# An antibody Fv against a DUF1456 family protein

The binder covers a loop between two helices of its target, together with parts of those helices and a neighboring helical stretch. This surface mixes charged side chains, exposed backbone and a few hydrophobic groups. The target is a DUF1456 family protein from Dyella.

Target sequence: MNYRQPPLNRAVNPMKMNWLWRLTCEVGYVGVDDVLSALNEAGIRVSRERALGWFKSEGEDGYFPLTIAELEQNLRALQSVRSGSLHATLSGIAGK

Starting Fv: VH: EVQLVQSGAEVKKPGESLRISCKGSGYTFTSHMIEWVRQMPGKGLEWMGDIDPSNSRINYSPSFQGHVTISADKSISTAYLQWSSLKASDTAMYYCARANPKLPDAIDYWGQGTLVTVSS VL: DIVMTQTPLSLPVTPGEPASISCKSSQSPEDLGGFPITVTWYLQKPGQSPQLLIYWTSERFSGVPDRFSGSGSGTDFTLKISRVEAEDVGVYYCQNSTLYPLTFGQGTKLEIK

In silico complex, binder last:
């Protein structure tokens, strides 16, 4: 089983990838600097200019299409920060 | 045309301070990280650290953290590498280089290098 | 720190023959929380600053001849030159360009024998 593959019978549209990324970040209350901080905490090097480009649409100046590899990288980095925050909160409740 | 022009060669004594510079031109300076790379005589390349001028974020190689200071002045499109107290082992060629966000941040242009000689 | 180990360190080649340079990382994606590295290749010709050849493991930089190719994944990365020319002499470096610190390999000196 490989959930990293694109959905069946659907072509990957780079504009939709960046749009979905923006929507995902809005739902999670995550801005570009939060993403950069999470990536840096994970030791992953990304320039701010490239990260800003993920929030832009095709045709906009400074647009960079978000790749599937970068999407996974970003989500894993954000998940690591959130898991750490949740763990710290639960530890505080349980024993502190 | 993209250029990174570094300050000229330096001859110093141990214990002296030094700041060398790297001026970018032909591109938007704040859109590209700047890398510093050391090459000791007859040796290979060593990554020292980088700076993102857009947010002043700096990452050092553990081998150089605490030994050098990386900074930038975006108003004059210039990055700096600085020592507060030079050692003879700092004798090397020092390159600045720019990362290109389109190549997901691979280094695409290098400065001409600054030769630093530290001797008694 | 991720160590990038190049082999061979010295590579004498007859003009027109192929050349291959290996670059191995000391840590795998599993060791790095699932974050793979990508590798960048540079050539430093005698007396010059380094120049970009290959980025993102396999992408050829603009103006680089198609006899140069890069490949690899996980811990094992390779630069190949299909037919070495005299202008290809110099020192080749791989670099981990993704995960801090951005360590270089030791370099491979390619020379005409």
């Amino acid at each position: 089983m490989n959930y990293r593959q694109p959905p069946l019978n659907r072509a990957v549209n780079p504009m939709k990838m960046n749009w979905l990324w923006r929507l995902t970040c809005e739902v999670g209350y995550v801005g570009v600097d939060d993403v950069l901080s999470a990536l840096n905490e994970a030791g992953i090097r990304v320039s701010r200019e490239r990260a800003l480009g993920w929030f832009k649409s095709e045709g906009e100046d400074g647009y960079f299409p978000l790749t599937i590899a970068e999407l996974e990288q970003n989500l894993r980095a954000l998940q690591s920060v959130r898991s750490g925050s949740l763990h710290a909160t639960l530890s505080g409740i349980a024993g502190k | 045309e993209v250029q990174l022009v570094q300050s000229g060669a330096e001859v110093k004594k141990p214990g002296e301070s030094l700041r060398i510079s790297c001026k970018g031109s032909g591109y938007t300076f704040t859109s590209h990280m700047i890398e510093w790379v050391r090459q000791m005589p007859g040796k290979g390349l060593e990554w020292m650290g980088d700076i993102d001028p857009s947010n002043s974020r700096i990452n050092y190689s553990p081998s150089f953290q605490g030994h050098v200071t990386i900074s930038a002045d975006k108003s004059i499109s210039t990055a700096y590498l600085q020592w507060s107290s030079l050692k003879a082992s700092d004798t090397a060629m020092y390159y600045c280089a720019r990362a290109n966000p389109k190549l997901p941040d691979a280094i695409d242009y290098w400065g001409q290098g600054t030769l630093v000689t530290v001797s008694s | 720190d991720i160590v990038m180990t190049q082999t061979p360190l010295s590579l004498p080649v007859t003009p027109g023959e192929p050349a291959s340079i290996s670059c191995k990382s000391s840590q795998s994606p599993e060791d790095l929380g699932g974050f793979p590295i990508t590798v960048t290749w540079y050539l430093q010709k005698p007396g010059q600053s380094p120049q970009l050849l290959i980025y993102w493991t396999s992408e050829r930089f603009s103006g680089v001849p198609d006899r140069f190719s890069g490949s690899g994944s996980g811990t094992d990365f390779t630069l190949k030159i299909s037919r070495v020319e005299a202008e290809d002499v110099g020192v080749y470096y791989c670099q981990n360009s993704t995960l801090y610190p951005l360590t270089f390999g030791q370099g491979t000196k390619l020379e005409i024998k």

All structures and binding effects described here come from a predictive model, not from experiments. Residues are numbered sequentially along each chain, without an antibody numbering scheme. Binder residues are marked VH or VL, and unmarked residues belong to the target. Each variant is made from the parent, the best design so far.

## CDR-H2, CDR-H3 and CDR-L3 along the target loop

Problem: What comes of threonine in place of VH Ser54, with tryptophan in place of VL Tyr100?

Solution: Predicted affinity falls sharply. In the parent, VH Ser54 rests against Arg48, while VL Tyr100 lies along Gly43, Ile44 and Arg45 and shares a backbone hydrogen bond with Gly43. The model cannot place the variant reliably, and neither mutation can be singled out.

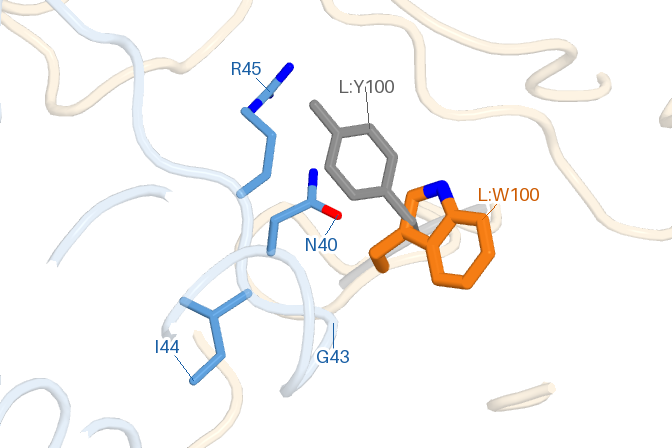
Tryptophan in place of VL Tyr100 near Gly43, Ile44 and Arg45, with the old side chain gray, the new one orange and target residues blue. These views use one predicted model apiece and draw its polar contacts as dashes; some don't hold up in repeat predictions, and the text doesn't count them.

Problem: How does arginine in place of VH Asp105 fare alongside tyrosine in place of VL Thr98?

Solution: The pair is computed to be strongly unfavorable. VH Asp105 hydrogen-bonds to Ser47 and, through its backbone, to Arg45, whereas the arginine only grazes the target. The tyrosine keeps a backbone bond to Arg45 and adds contacts with Ile44 and Gln73. Lost hydrogen bonds and a positive charge near Arg45 may outweigh those gains, though the mutations are not tested separately.

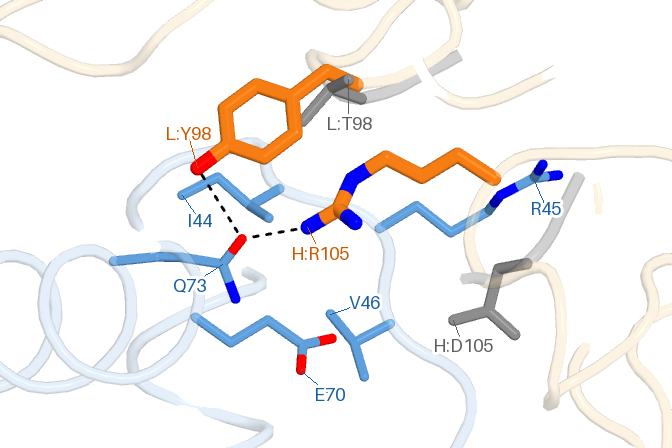
Arginine in place of VH Asp105 and tyrosine in place of VL Thr98 near Ile44, Arg45 and Gln73, with the old binder laid onto the new pose.

Problem: What about tryptophan in place of VH Ala99, plus aspartate in place of VL Tyr100?

Solution: This variant is far less likely to bind, by the model, and has no dependable bound structure. VH Ala99 just reaches Arg45, so tryptophan might crowd that spot, while aspartate removes the aromatic ring along the loop. Either could be responsible.

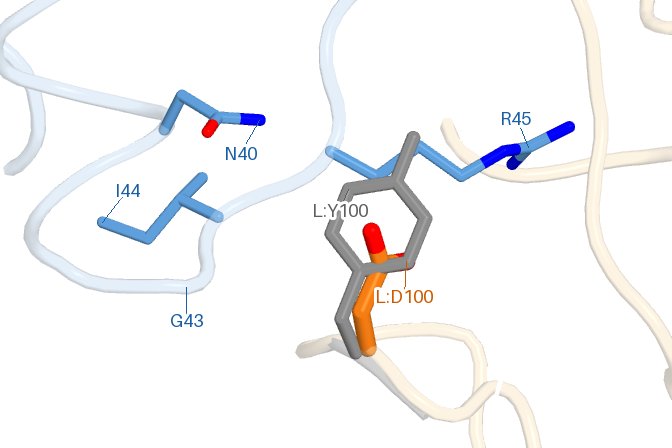
Aspartate in place of VL Tyr100 near Gly43, Ile44 and Arg45, with the variant laid onto the parent's pose.

Problem: What follows from valine in place of VH Ser54 and leucine in place of VH Pro101?

Solution: The modelled interaction gets much weaker. VH Pro101 sits against Glu49, Arg50 and Phe64, and its rigid ring may help shape CDR-H3. The variant's placement is uncertain, however, and the valine could also matter.

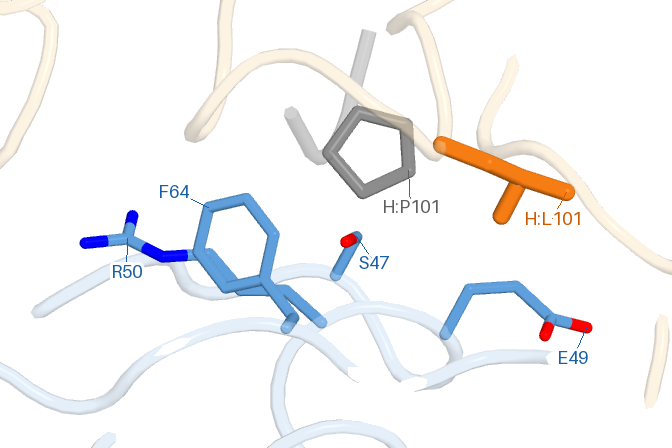
Leucine in place of VH Pro101, beside Glu49, Arg50 and Phe64.

## The light chain and the surroundings of Arg45

Problem: What happens with asparagine in place of both VL Thr57 and VL Thr98?

Solution: Predicted affinity rises, and this variant becomes the parent. VL position 57, in CDR-L2, has no consistent target contact before or after. VL position 98, in CDR-L3, keeps its backbone-to-backbone hydrogen bond with Arg45. The contacts do not explain the gain or show which mutation supplies it.

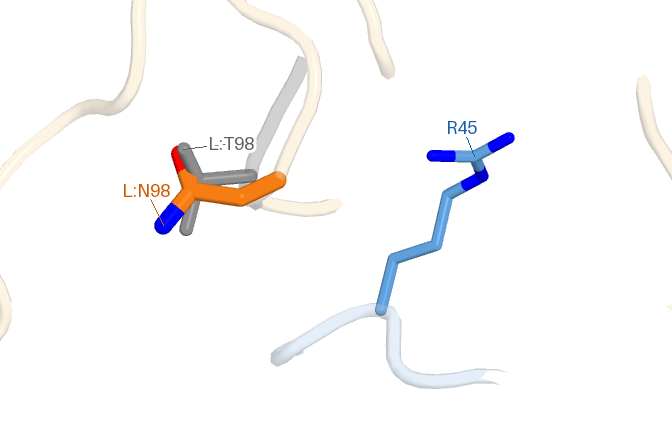
Asparagine in place of VL Thr98, beside Arg45.

Problem: What is the effect of phenylalanine in place of both VH Met33 and VL Leu102?

Solution: Predicted affinity drops steeply. Both rings still meet Arg45, and the VH ring also retains Ser47. Although contacts form elsewhere, VH Asp52, VH Ser54 and VH Asn55 all let go of Arg48. Extra bulk around Arg45 may lever CDR-H2 away.

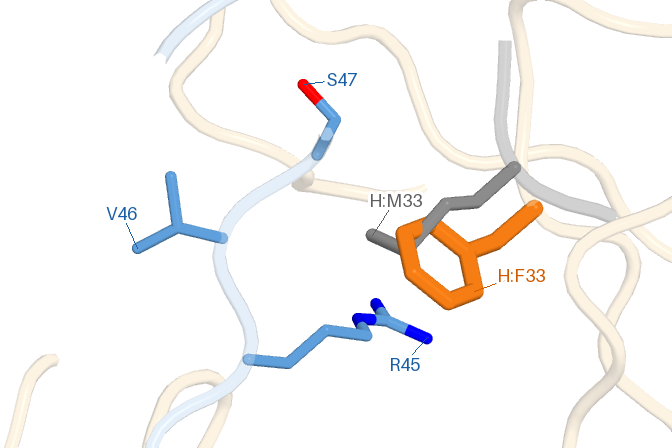
Phenylalanine in place of VH Met33, beside Arg45, Val46 and Ser47.

Problem: How does tyrosine in place of VL Leu102 fare?

Solution: It is computed to be highly unfavorable. Tyrosine keeps the contact with Arg45 and adds a hydrogen bond to the Gly43 backbone, but the binder shifts. VH Asp50 loses its salt bridge to Arg45, and VL Leu99 and VL Tyr100 come off Ile44. The ring seems too large for this site.

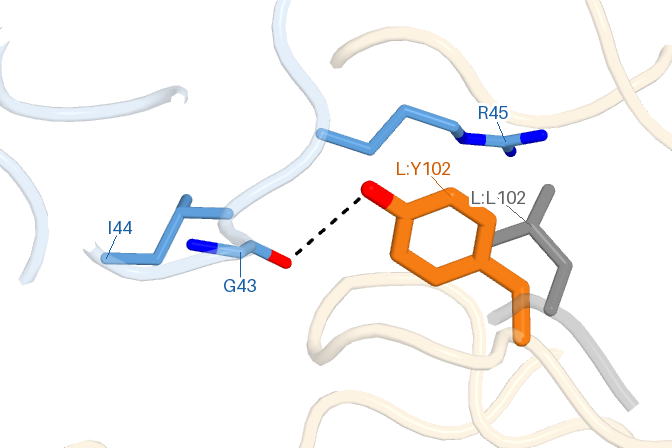
Tyrosine in place of VL Leu102, beside Gly43, Ile44 and Arg45.

## CDR-H2 at Arg48 and the CDR-L3 leucines

Problem: What does valine in place of VH Asn55 do?

Solution: Predicted affinity holds about steady, so the parent stays. Asparagine leans on Arg48, whereas valine only brushes Arg48 and Asp33. VH Ser54 also loses its contact with Arg48, suggesting that this packing contributes little.

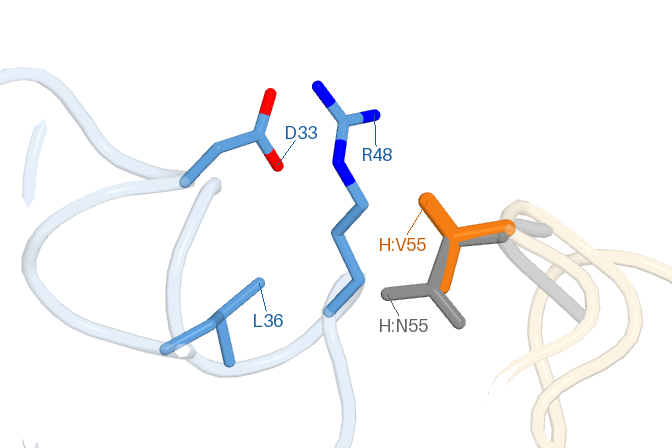
Valine in place of VH Asn55, near Asp33, Leu36 and Arg48.

Problem: And valine in place of VL Leu102?

Solution: The modelled interaction is about as strong as before, and the mutation is not kept. The shorter side chain scarcely reaches Arg45, against which leucine rests. This position appears to tolerate a small gap better than added bulk.

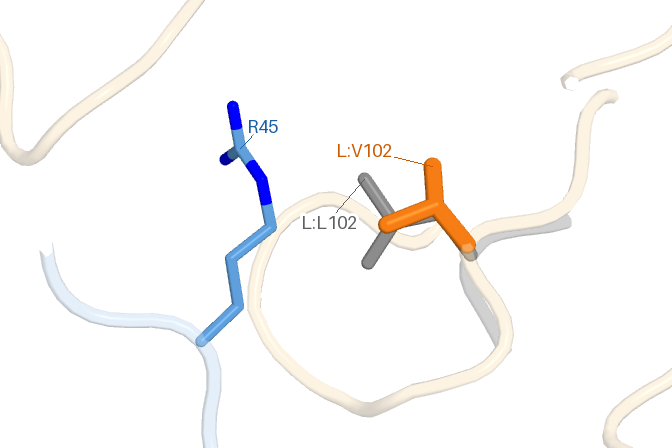
Valine in place of VL Leu102, beside Arg45.

Problem: What results from isoleucine in place of VL Leu99?

Solution: The mutation is computed to be roughly neutral, and leucine stays. Packing against Ile44 gives way to glancing contact with Gly43 and Ile44, so a close fit here seems dispensable.

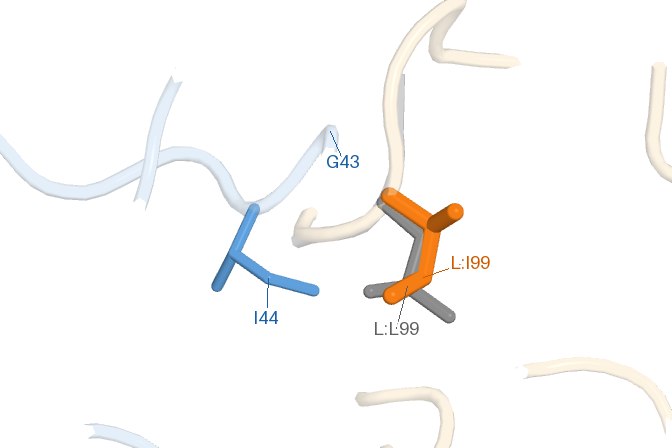
Isoleucine in place of VL Leu99, beside Gly43 and Ile44.

## The heavy chain against the helices flanking the loop

Problem: What comes of asparagine in place of VH Arg57, with valine in place of VH Pro101?

Solution: By the model, binding becomes far less likely. Asparagine largely withdraws from Asn40. Valine keeps Glu49, Phe64 and the backbone hydrogen bond to Arg50, but no longer lies against Arg50. VH Asp105 also loses its hydrogen bonds to Ser47. A disturbed CDR-H3 is a plausible cause, although neither mutation is isolated.

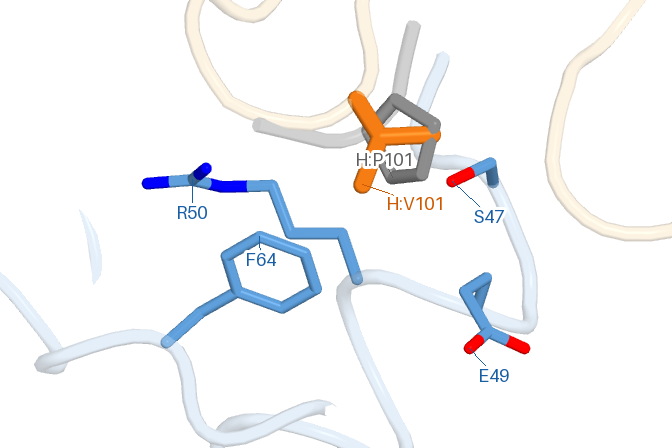
Valine in place of VH Pro101, near Ser47, Glu49, Arg50 and Phe64.

Problem: How does glutamine in place of VH Arg57 compare with the parent?

Solution: Predicted affinity hardly moves, and the parent is retained. Arginine rests on Asn40 while glutamine merely skims it, implying that neither this packing nor the positive charge is essential.

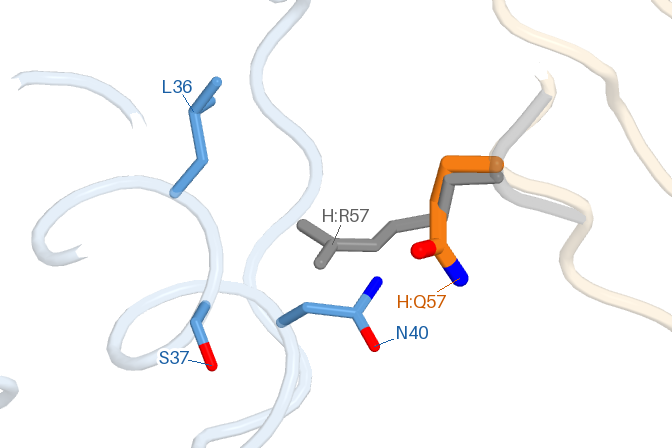
Glutamine in place of VH Arg57, near Leu36, Ser37 and Asn40.

Problem: What about glutamine in place of VH Ser54?

Solution: The variant is about as likely to bind, by the model, and is not carried forward. Glutamine preserves the packing against Arg48 and adds hydrogen bonds to Arg48 and Glu49. Such bonds may only repay the cost of displacing water and ordering a flexible side chain.

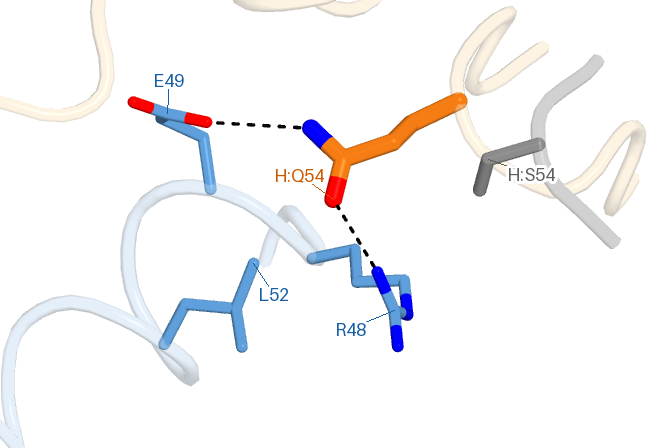
Glutamine in place of VH Ser54, near Arg48 and Glu49.

Problem: What does aspartate in place of VH Arg57 do?

Solution: The modelled interaction weakens greatly. Arginine's contact with Asn40 has no trustworthy counterpart, because the variant cannot be placed with confidence. Since glutamine is tolerated, the trouble probably lies in aspartate's negative charge or shorter shape, beyond simply losing arginine.

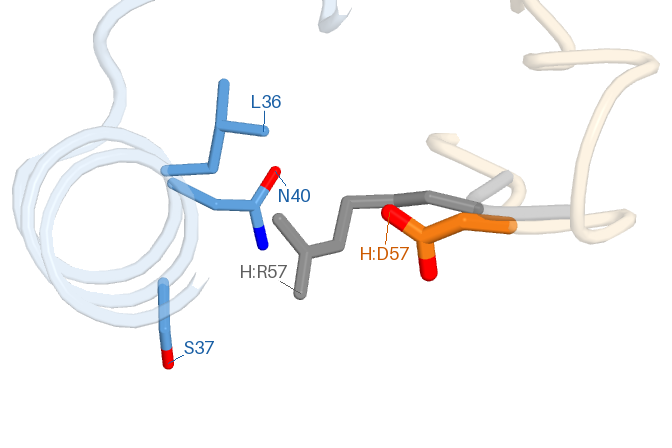
Aspartate in place of VH Arg57 near Leu36, Ser37 and Asn40, with the variant laid onto the parent's pose.

## Contacts at Arg50, Ile44 and Arg48

Problem: What happens with tyrosine in place of VH Pro104?

Solution: The mutation is computed to be favorable and joins the parent. Proline touches only Arg50, while tyrosine extends from CDR-H3 across Arg50, Thr67 and Glu70. Its broader surface probably more than offsets a lost contact between VL Trp56 and Thr67.

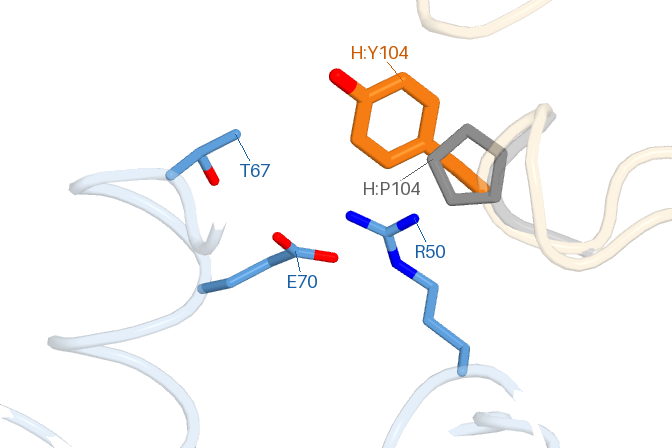
Tyrosine in place of VH Pro104, beside Arg50, Thr67 and Glu70.

Problem: How does isoleucine in place of VL Leu99 fare in this parent?

Solution: Predicted affinity is again about level, and leucine remains. Isoleucine trades the packing against Ile44 for light contact with Gly43 and Ile44, as it does in the earlier parent.

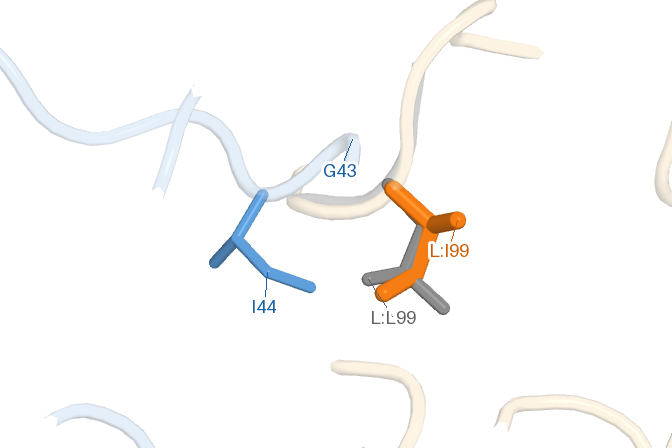
Isoleucine in place of VL Leu99, near Gly43 and Ile44.

Problem: What follows from aspartate in place of VH Asn55?

Solution: The modelled interaction changes little, so the parent stands. Aspartate lies against Arg48 as asparagine does, without forming a salt bridge. VH Arg57 exchanges its contact with Asn40 for a hydrogen bond to the Val46 backbone, possibly an even trade.

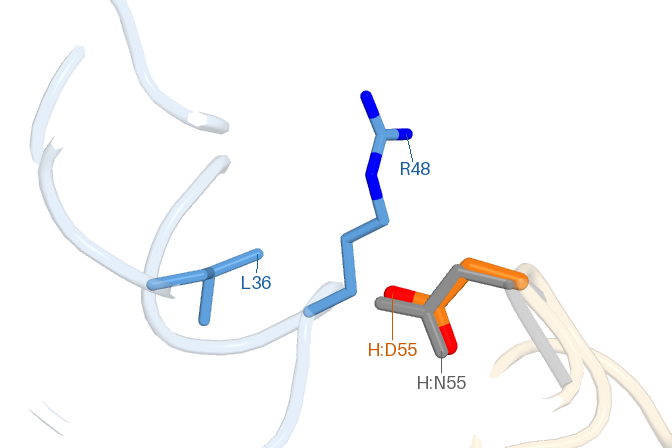
Aspartate in place of VH Asn55, near Leu36 and Arg48.

## The whole interface

The best design carries tyrosine in place of VH Pro104 and asparagine in place of both VL Thr57 and VL Thr98. Its predicted affinity is far above that of the starting Fv, and the model is confident in its interface.

Final Fv: VH: EVQLVQSGAEVKKPGESLRISCKGSGYTFTSHMIEWVRQMPGKGLEWMGDIDPSNSRINYSPSFQGHVTISADKSISTAYLQWSSLKASDTAMYYCARANPKLYDAIDYWGQGTLVTVSS VL: DIVMTQTPLSLPVTPGEPASISCKSSQSPEDLGGFPITVTWYLQKPGQSPQLLIYWNSERFSGVPDRFSGSGSGTDFTLKISRVEAEDVGVYYCQNSNLYPLTFGQGTKLEIK

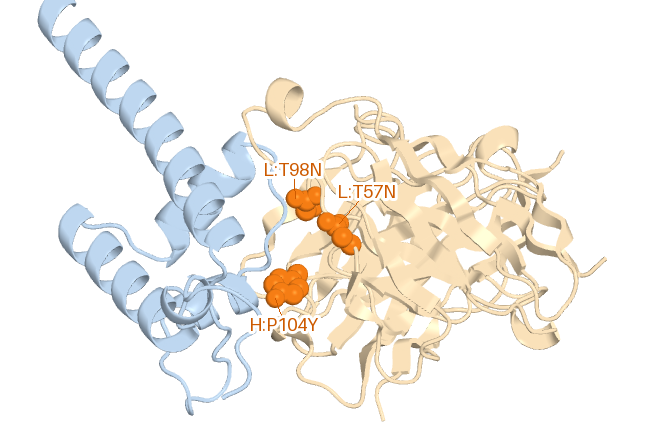
The final complex, with the target pale blue, the binder pale orange and side chains that differ from the start as orange spheres.

The predictions favor a binder built around Arg45. Acidic VH Glu35 and VH Asp50 form salt bridges with it, VH Met33 and VL Leu102 flank it, and the CDR-L3 backbone pairs with the target loop. VH Asp105 bonds to Ser47, VL Tyr100 covers the loop, VL Phe35 meets Ile44 and its surroundings, and VH Pro101 reaches Phe64. These are sensible to retain, though most are not tested individually.

The modelled gains come from a broad aromatic side chain at VH position 104 and from the two VL asparagines together. VL position 102 suits a modest aliphatic residue, and VL position 99 accepts leucine or isoleucine. CDR-H2 tolerates several substitutions without benefit. The predictions argue against aromatic bulk at VL position 102, aspartate at VH position 57, and changes that cost a salt bridge to Arg45 or the hydrogen bonds to Ser47.